Q: The target is sporulation protein YyaC from Coprococcus: MYSSIWINSAQPDAADIFSRNLRYLLNRVNSRGKPLAFACIGSANVPGDSLGPLIGTILTRHGLPNVYGTMEWPLNALTLPHNMPLLKTVEKKYCLIAIDAAIGNPAQSGHLTLTEGALFPGSALRRQLPPVGQLHITGVFDNLTHPSARTLLPAFCYPLTYAILSLQNEAAISHRPALF

The starting minibinder is: RRLTKAEVAAITRDLGKGDEDEKRERRKAFIRLLDEALDDGDIDEDERENLQEAGGILFLSLALAPRPDEDEKRRVRRILRRVFGLDIFDALFD

All structures and effects on binding discussed here are computed predictions, not measurements.

The first trial is P66Y, at a binder loop proline that only grazes the target's Arg61. What happens?

A: Predicted affinity decreases, and the variant has no reliable placement on the target. Proline restricts the backbone, so it may be holding this loop in a useful shape. The starting design remains the parent, the best design so far and the one on which the next mutation is made.

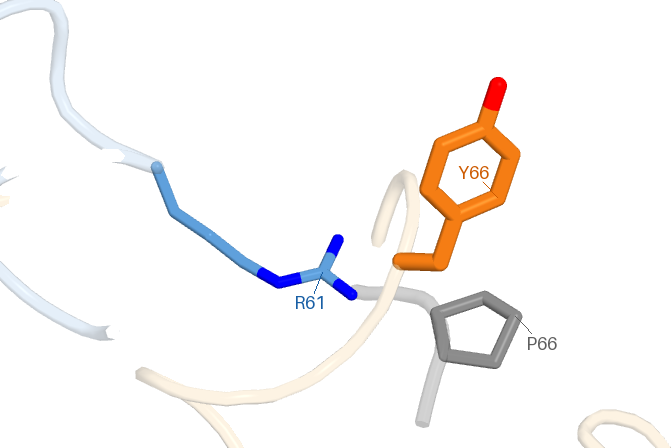
P66Y beside the target's Arg61, with the old side chain in gray, the new one in orange and target residues in blue. Only one of the repeated predictions is pictured each time, with dashes for its possible hydrogen bonds; the text goes by what most predictions agree on, which may be fewer bonds.

Q: The binder's Ala63, in helix 3, rests against the target's Thr57 and makes a backbone hydrogen bond to its Arg61. What does A63L do?

A: It is expected to hurt badly. No convincing bound arrangement emerges, which suggests that the helix lies too close to the target here to accommodate leucine.

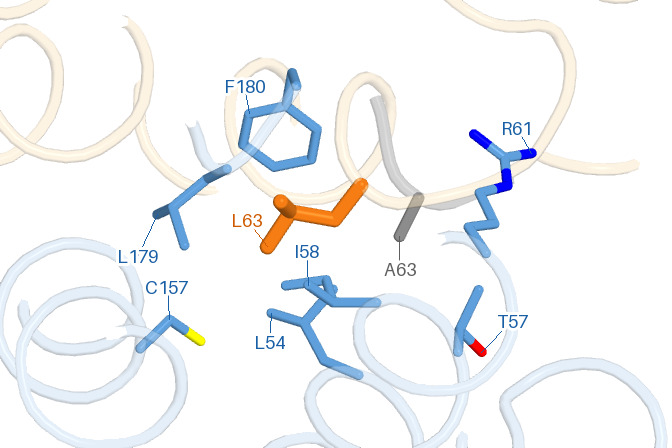
A63L laid onto the parent's pose, among target residues including Leu54, Thr57, Ile58 and Arg61.

Q: Next door, the binder's Leu62 also hydrogen-bonds through its backbone to the target's Arg61, and touches the target's Phe180. How does L62F fare?

A: This mutation decreases predicted affinity and leaves the binding geometry uncertain. Two aromatic rings can pack well together, but a flat, rigid ring may fit this spot less easily than leucine.

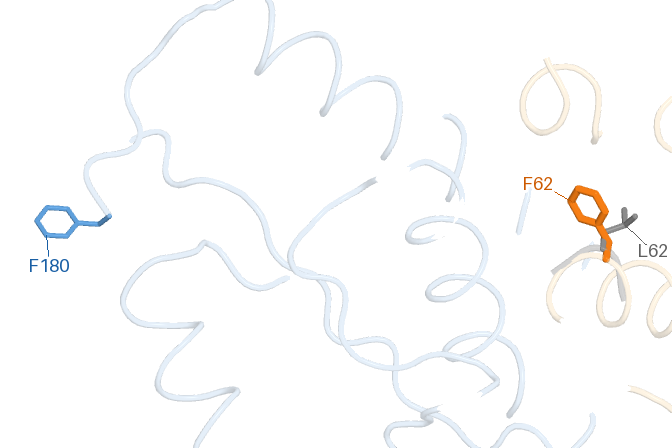
L62F next to the target's Phe180.

Q: What about I57M? Ile57, in binder helix 3, lies against the target's Arg150.

A: The mutation is expected to hurt. The modelled complex is too uncertain to show new contacts, though flexible methionine may offer a less settled surface than branched isoleucine.

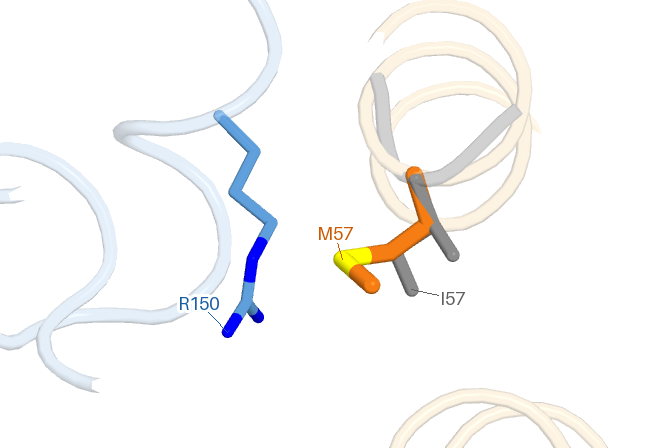
I57M with the target's Arg150.

Q: Phe59, on the same binder helix, contacts the target's Leu54, Leu153, Pro154, Cys157 and Phe180. What follows from F59N?

A: Predicted affinity decreases sharply, and the binder finds no dependable position. Asparagine is small and polar, so it probably cannot cover the hydrophobic patch that the ring occupies.

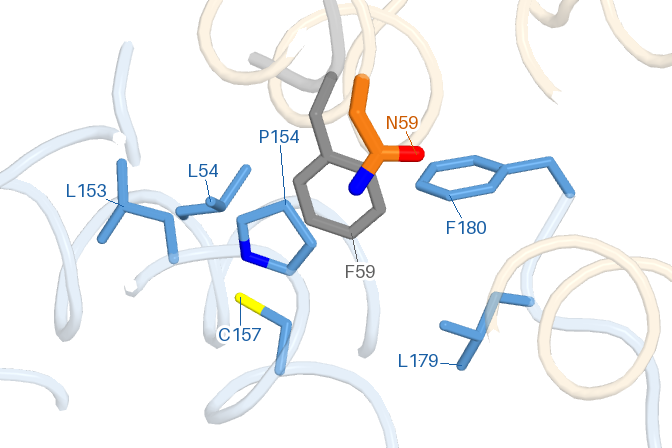
F59N superimposed on the parent's pose, with target residues including Leu54, Leu153, Pro154 and Cys157.

Q: The binder's Leu60, also in helix 3, touches the target's Leu54 and Leu153. How does L60W compare?

A: It is expected to help greatly, and this variant becomes the parent. Trp60 keeps both contacts, reaches the target's Met71 and Arg150, and hydrogen-bonds to the backbone of its Ala44. The indole probably fills space that leucine leaves open, while its NH supplies a donor that leucine's side chain lacks.

Elsewhere, the binder's Glu53, Ala63 and Arg67 gain contacts with the target's Ser148, Met71 and Arg61, respectively. Binder Gln52 leaves target Thr151, and binder Ala65 loses its backbone hydrogen bond to target Arg61.

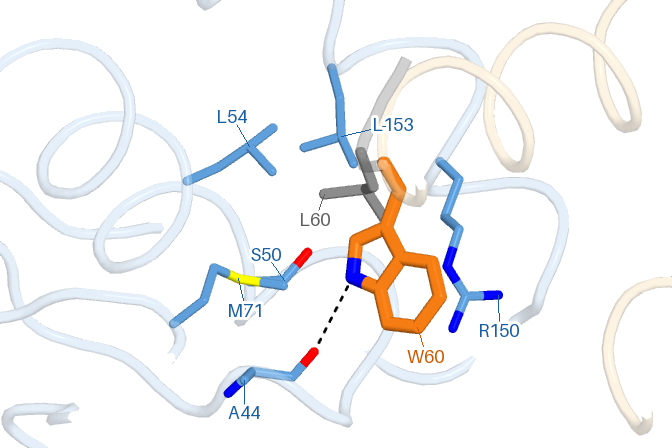
L60W among the target's Ala44, Ser50, Leu54, Met71, Arg150 and Leu153.

Q: With Trp60 in place, the next trial is G56S. This glycine in binder helix 3 just brushes the target's Arg150 and Thr151. What is the result?

A: Predicted affinity decreases. Ser56 meets the target's Thr151 and Pro154, but the binder shifts. Its helix 5 gains contacts with the target's Ile58 and His62, while its Glu53 leaves target Pro147 and Ser148, and its Trp60 loses the hydrogen bond to target Ala44. Even a small side chain here seems to push the binder out of its preferred position.

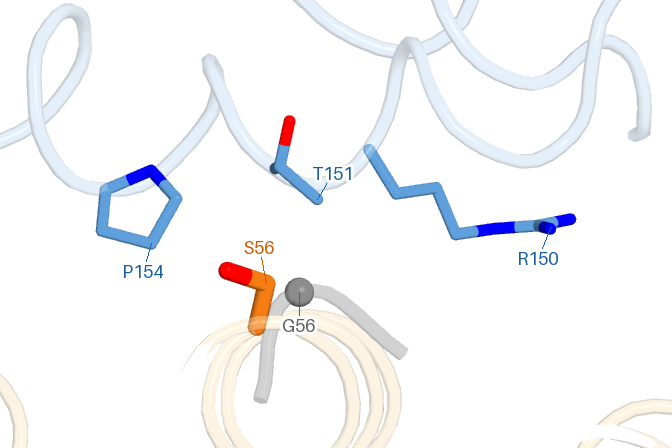
G56S near the target's Arg150, Thr151 and Pro154.

Q: In this parent, the binder's Phe59 sits against the target's Leu153, Pro154, Cys157 and Phe180. What does F59L give?

A: A large decrease in predicted affinity. Leu59 touches the target's Leu54, Leu153, Pro154 and Cys157 but not its Phe180, and the binder's Trp60 loses contact with target Arg150 and Leu153. Hydrophobicity alone appears insufficient, and the ring may also help to seat the neighboring tryptophan.

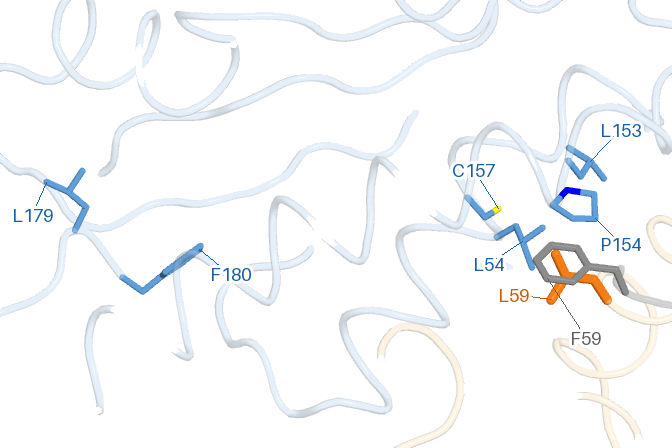
F59L with target residues including Leu54, Leu153, Pro154, Cys157 and Phe180.

Q: Over in binder helix 5, Leu92 leans on the target's Tyr158 and Leu179. How does L92D turn out?

A: Predicted affinity is essentially unchanged, so the parent keeps leucine. Asp92 makes no lasting target contact, and the binder's Ala91 loses target Tyr158. However, a salt bridge appears between binder Asp87 and target Arg176, which may offset the lost packing.

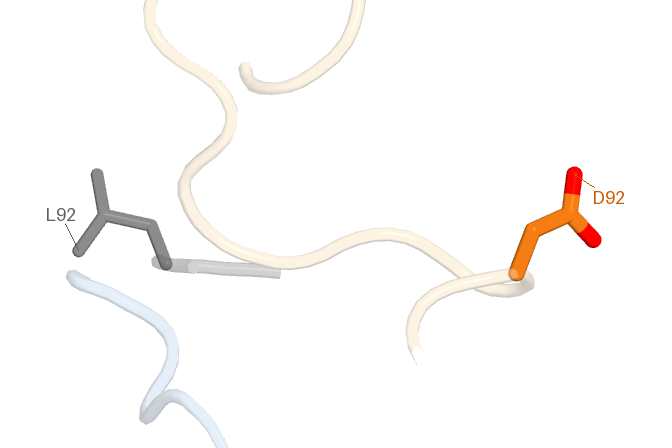
L92D with the parent laid onto the new pose and no target residue near enough to be drawn.

Q: Back at the binder's Leu62, with its backbone bond to target Arg61 and its contact with target Phe180, what does L62E do?

A: It is expected to hurt severely, and no trustworthy complex is predicted. A charge is probably costly in these nonpolar surroundings. Taken with L62F, this suggests that both leucine's shape and its hydrophobicity matter.

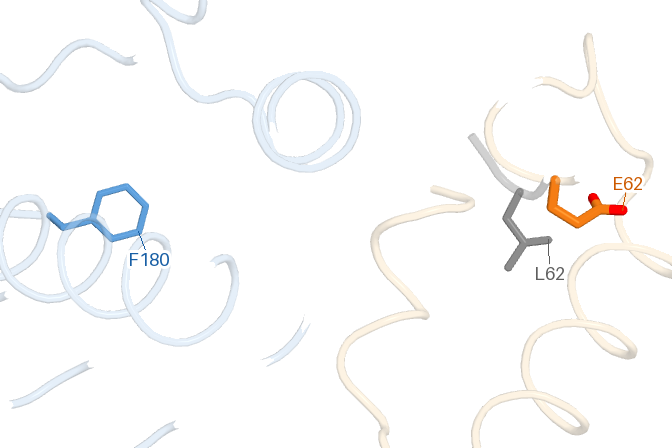
L62E alongside the target's Phe180.

Q: W60M replaces the binder tryptophan that hydrogen-bonds to the target's Ala44 and touches its Leu54, Met71, Arg150 and Leu153. What is predicted?

A: Predicted affinity decreases. Met60 retains only the target's Arg150 and Leu153, and binder Ala63 loses target Met71. Like leucine, methionine lacks the broad ring and its hydrogen-bond donor, which likely explains why both trail tryptophan.

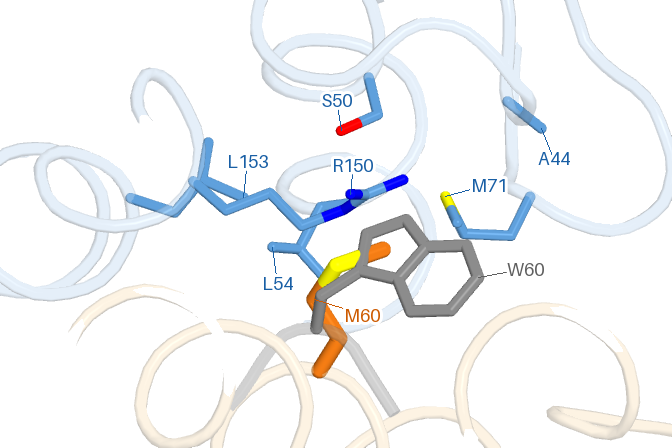
W60M surrounded by the target's Ala44, Ser50, Leu54, Met71, Arg150 and Leu153.

Q: Asp87 lies in a binder loop and has no consistent contact with the target in the parent. What about D87V?

A: Predicted affinity decreases steeply, with no well-defined way of docking. The parent's contacts do not explain this. Aspartate might stabilize the turn into binder helix 5, but that is conjecture.

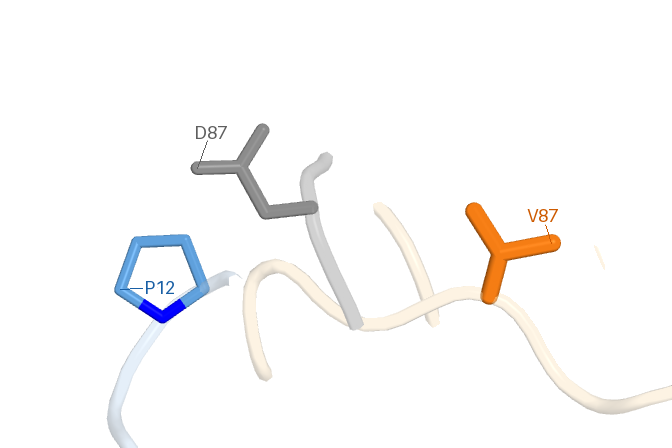
D87V overlaid on the parent's pose, with the target's Pro12.

Q: Lys73, in binder helix 4, lies against the target's Phe180 and hydrogen-bonds to its backbone. How does K73I do?

A: This one is expected to hurt a great deal. Ile73 has no stable contact with the target, and binder Ala63 parts from target Met71. Phe180 ends the target chain, and a long, positively charged side chain plausibly suits that terminus, whereas isoleucine is shorter and cannot form the bond.

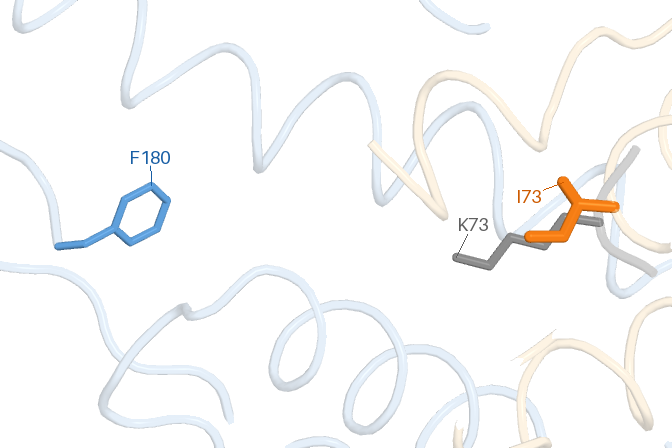
K73I and the target's Phe180.

Q: Glu53, in binder helix 3, contacts the target's Pro147 and Ser148. What comes of E53F?

A: Predicted affinity increases, and Phe53 joins Trp60 in the new parent. It touches the same target residues, probably to better effect, since an aromatic face suits a proline ring better than a carboxylate does. Meanwhile, binder Phe93 gains contact with target Ile58, and binder Phe84 loses target Thr151.

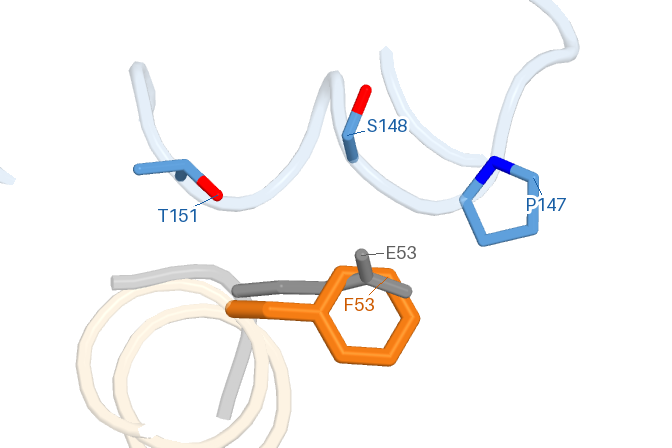
E53F beside the target's Pro147, Ser148 and Thr151.

Q: The binder's Phe59 now touches the target's Leu54, Leu153, Pro154 and Cys157. What is the effect of F59I?

A: It is expected to hurt. Ile59 holds only the target's Leu54 and Pro154. Although binder Ile57 picks up target Arg150, the binder's Trp60, Ala63 and Leu92 lose the target's Leu153, Met71 and Tyr158, respectively. As with asparagine and leucine, the smaller side chain seems unable to stand in for the ring.

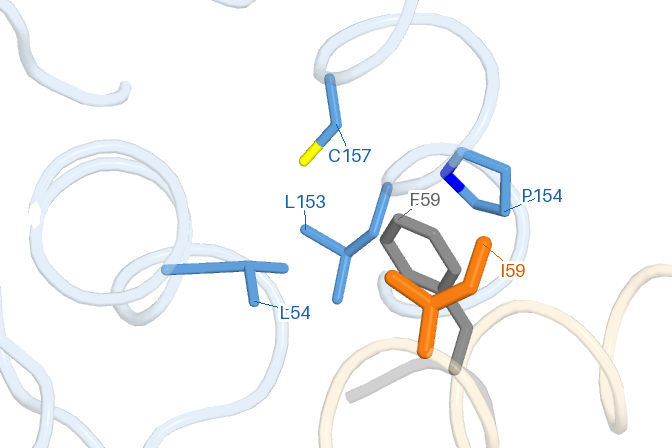
F59I among the target's Leu54, Leu153, Pro154 and Cys157.

Q: The binder's loop residue Arg67 rests on the target's Arg61, bringing two positive charges close together. What happens with R67Y?

A: There is a large decrease in predicted affinity, and the binder's placement becomes unreliable. Removing a like charge might sound useful, but arginines can stack on each other, and this one may also support its own loop. The contacts leave the cause unsettled.

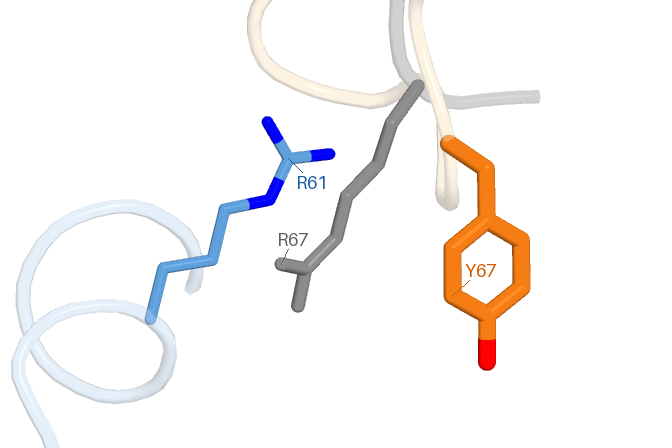
R67Y placed on the parent's pose, next to the target's Arg61.

Q: In the current parent, the binder's Ala63 touches the target's Thr57 and Met71 and keeps its backbone bond to target Arg61. How does A63L fare in this setting?

A: Again it is expected to hurt badly, with no credible bound structure. The same result in two different parents strengthens the inference that this position has little room.

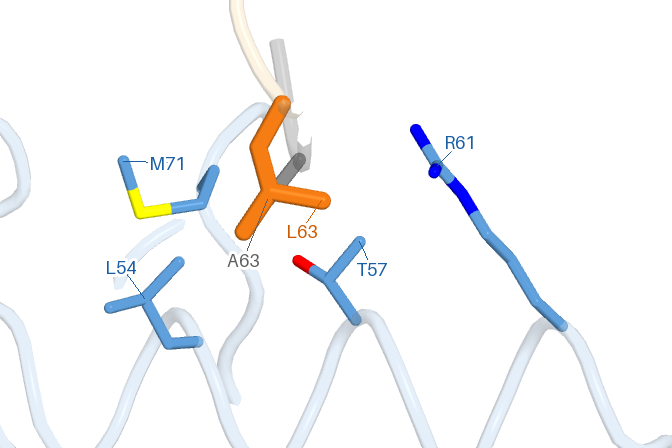
A63L with the target's Leu54, Thr57, Arg61 and Met71.

Q: Which design comes out best overall?

A: The one carrying L60W and E53F. Its predicted affinity is far higher than the starting design's, and its interface is modelled with confidence.

Its sequence is: RRLTKAEVAAITRDLGKGDEDEKRERRKAFIRLLDEALDDGDIDEDERENLQFAGGILFWSLALAPRPDEDEKRRVRRILRRVFGLDIFDALFD

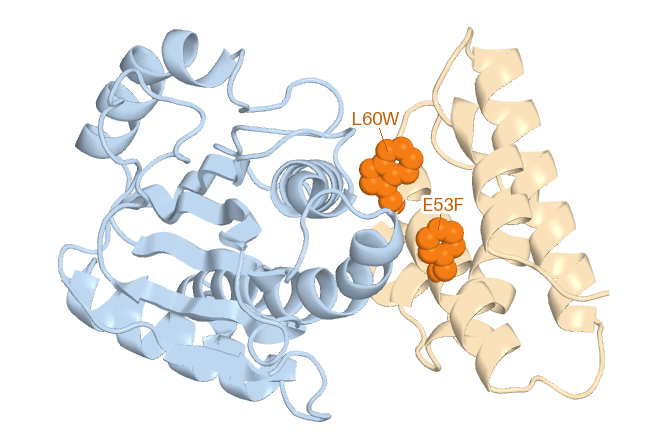
The whole final complex, with the target in pale blue, the binder in pale orange and the side chains changed by E53F and L60W as orange spheres.

Q: What does this target want from a binder?

A: The predictions favor a largely hydrophobic face on binder helix 3, led by aromatic residues. Tryptophan at 60 spans the target's Met71, Arg150 and Leu153 and hydrogen-bonds to its Ala44 backbone. Phenylalanine at 59 covers the target's Leu54, Leu153, Pro154 and Cys157, and phenylalanine at 53 covers its Pro147 and Ser148.

Around that core, they favor keeping the binder's Gly56 and Ala63 small, with the backbones of its Leu62 and Ala63 bonded to target Arg61. The binder's Ile57, Pro66, Arg67, Lys73 and Asp87 each outperform the one replacement tried. Binder helix 5 adds packing around the target's Ile58 and Tyr158, though its position 92 tolerates aspartate.

The binder changes to avoid are added bulk at 56 or 63, a smaller nonaromatic side chain at 59 or 60, and a negative charge or phenyl ring at 62. Its loops also call for caution, because a residue with little or no target contact can still matter to predicted affinity.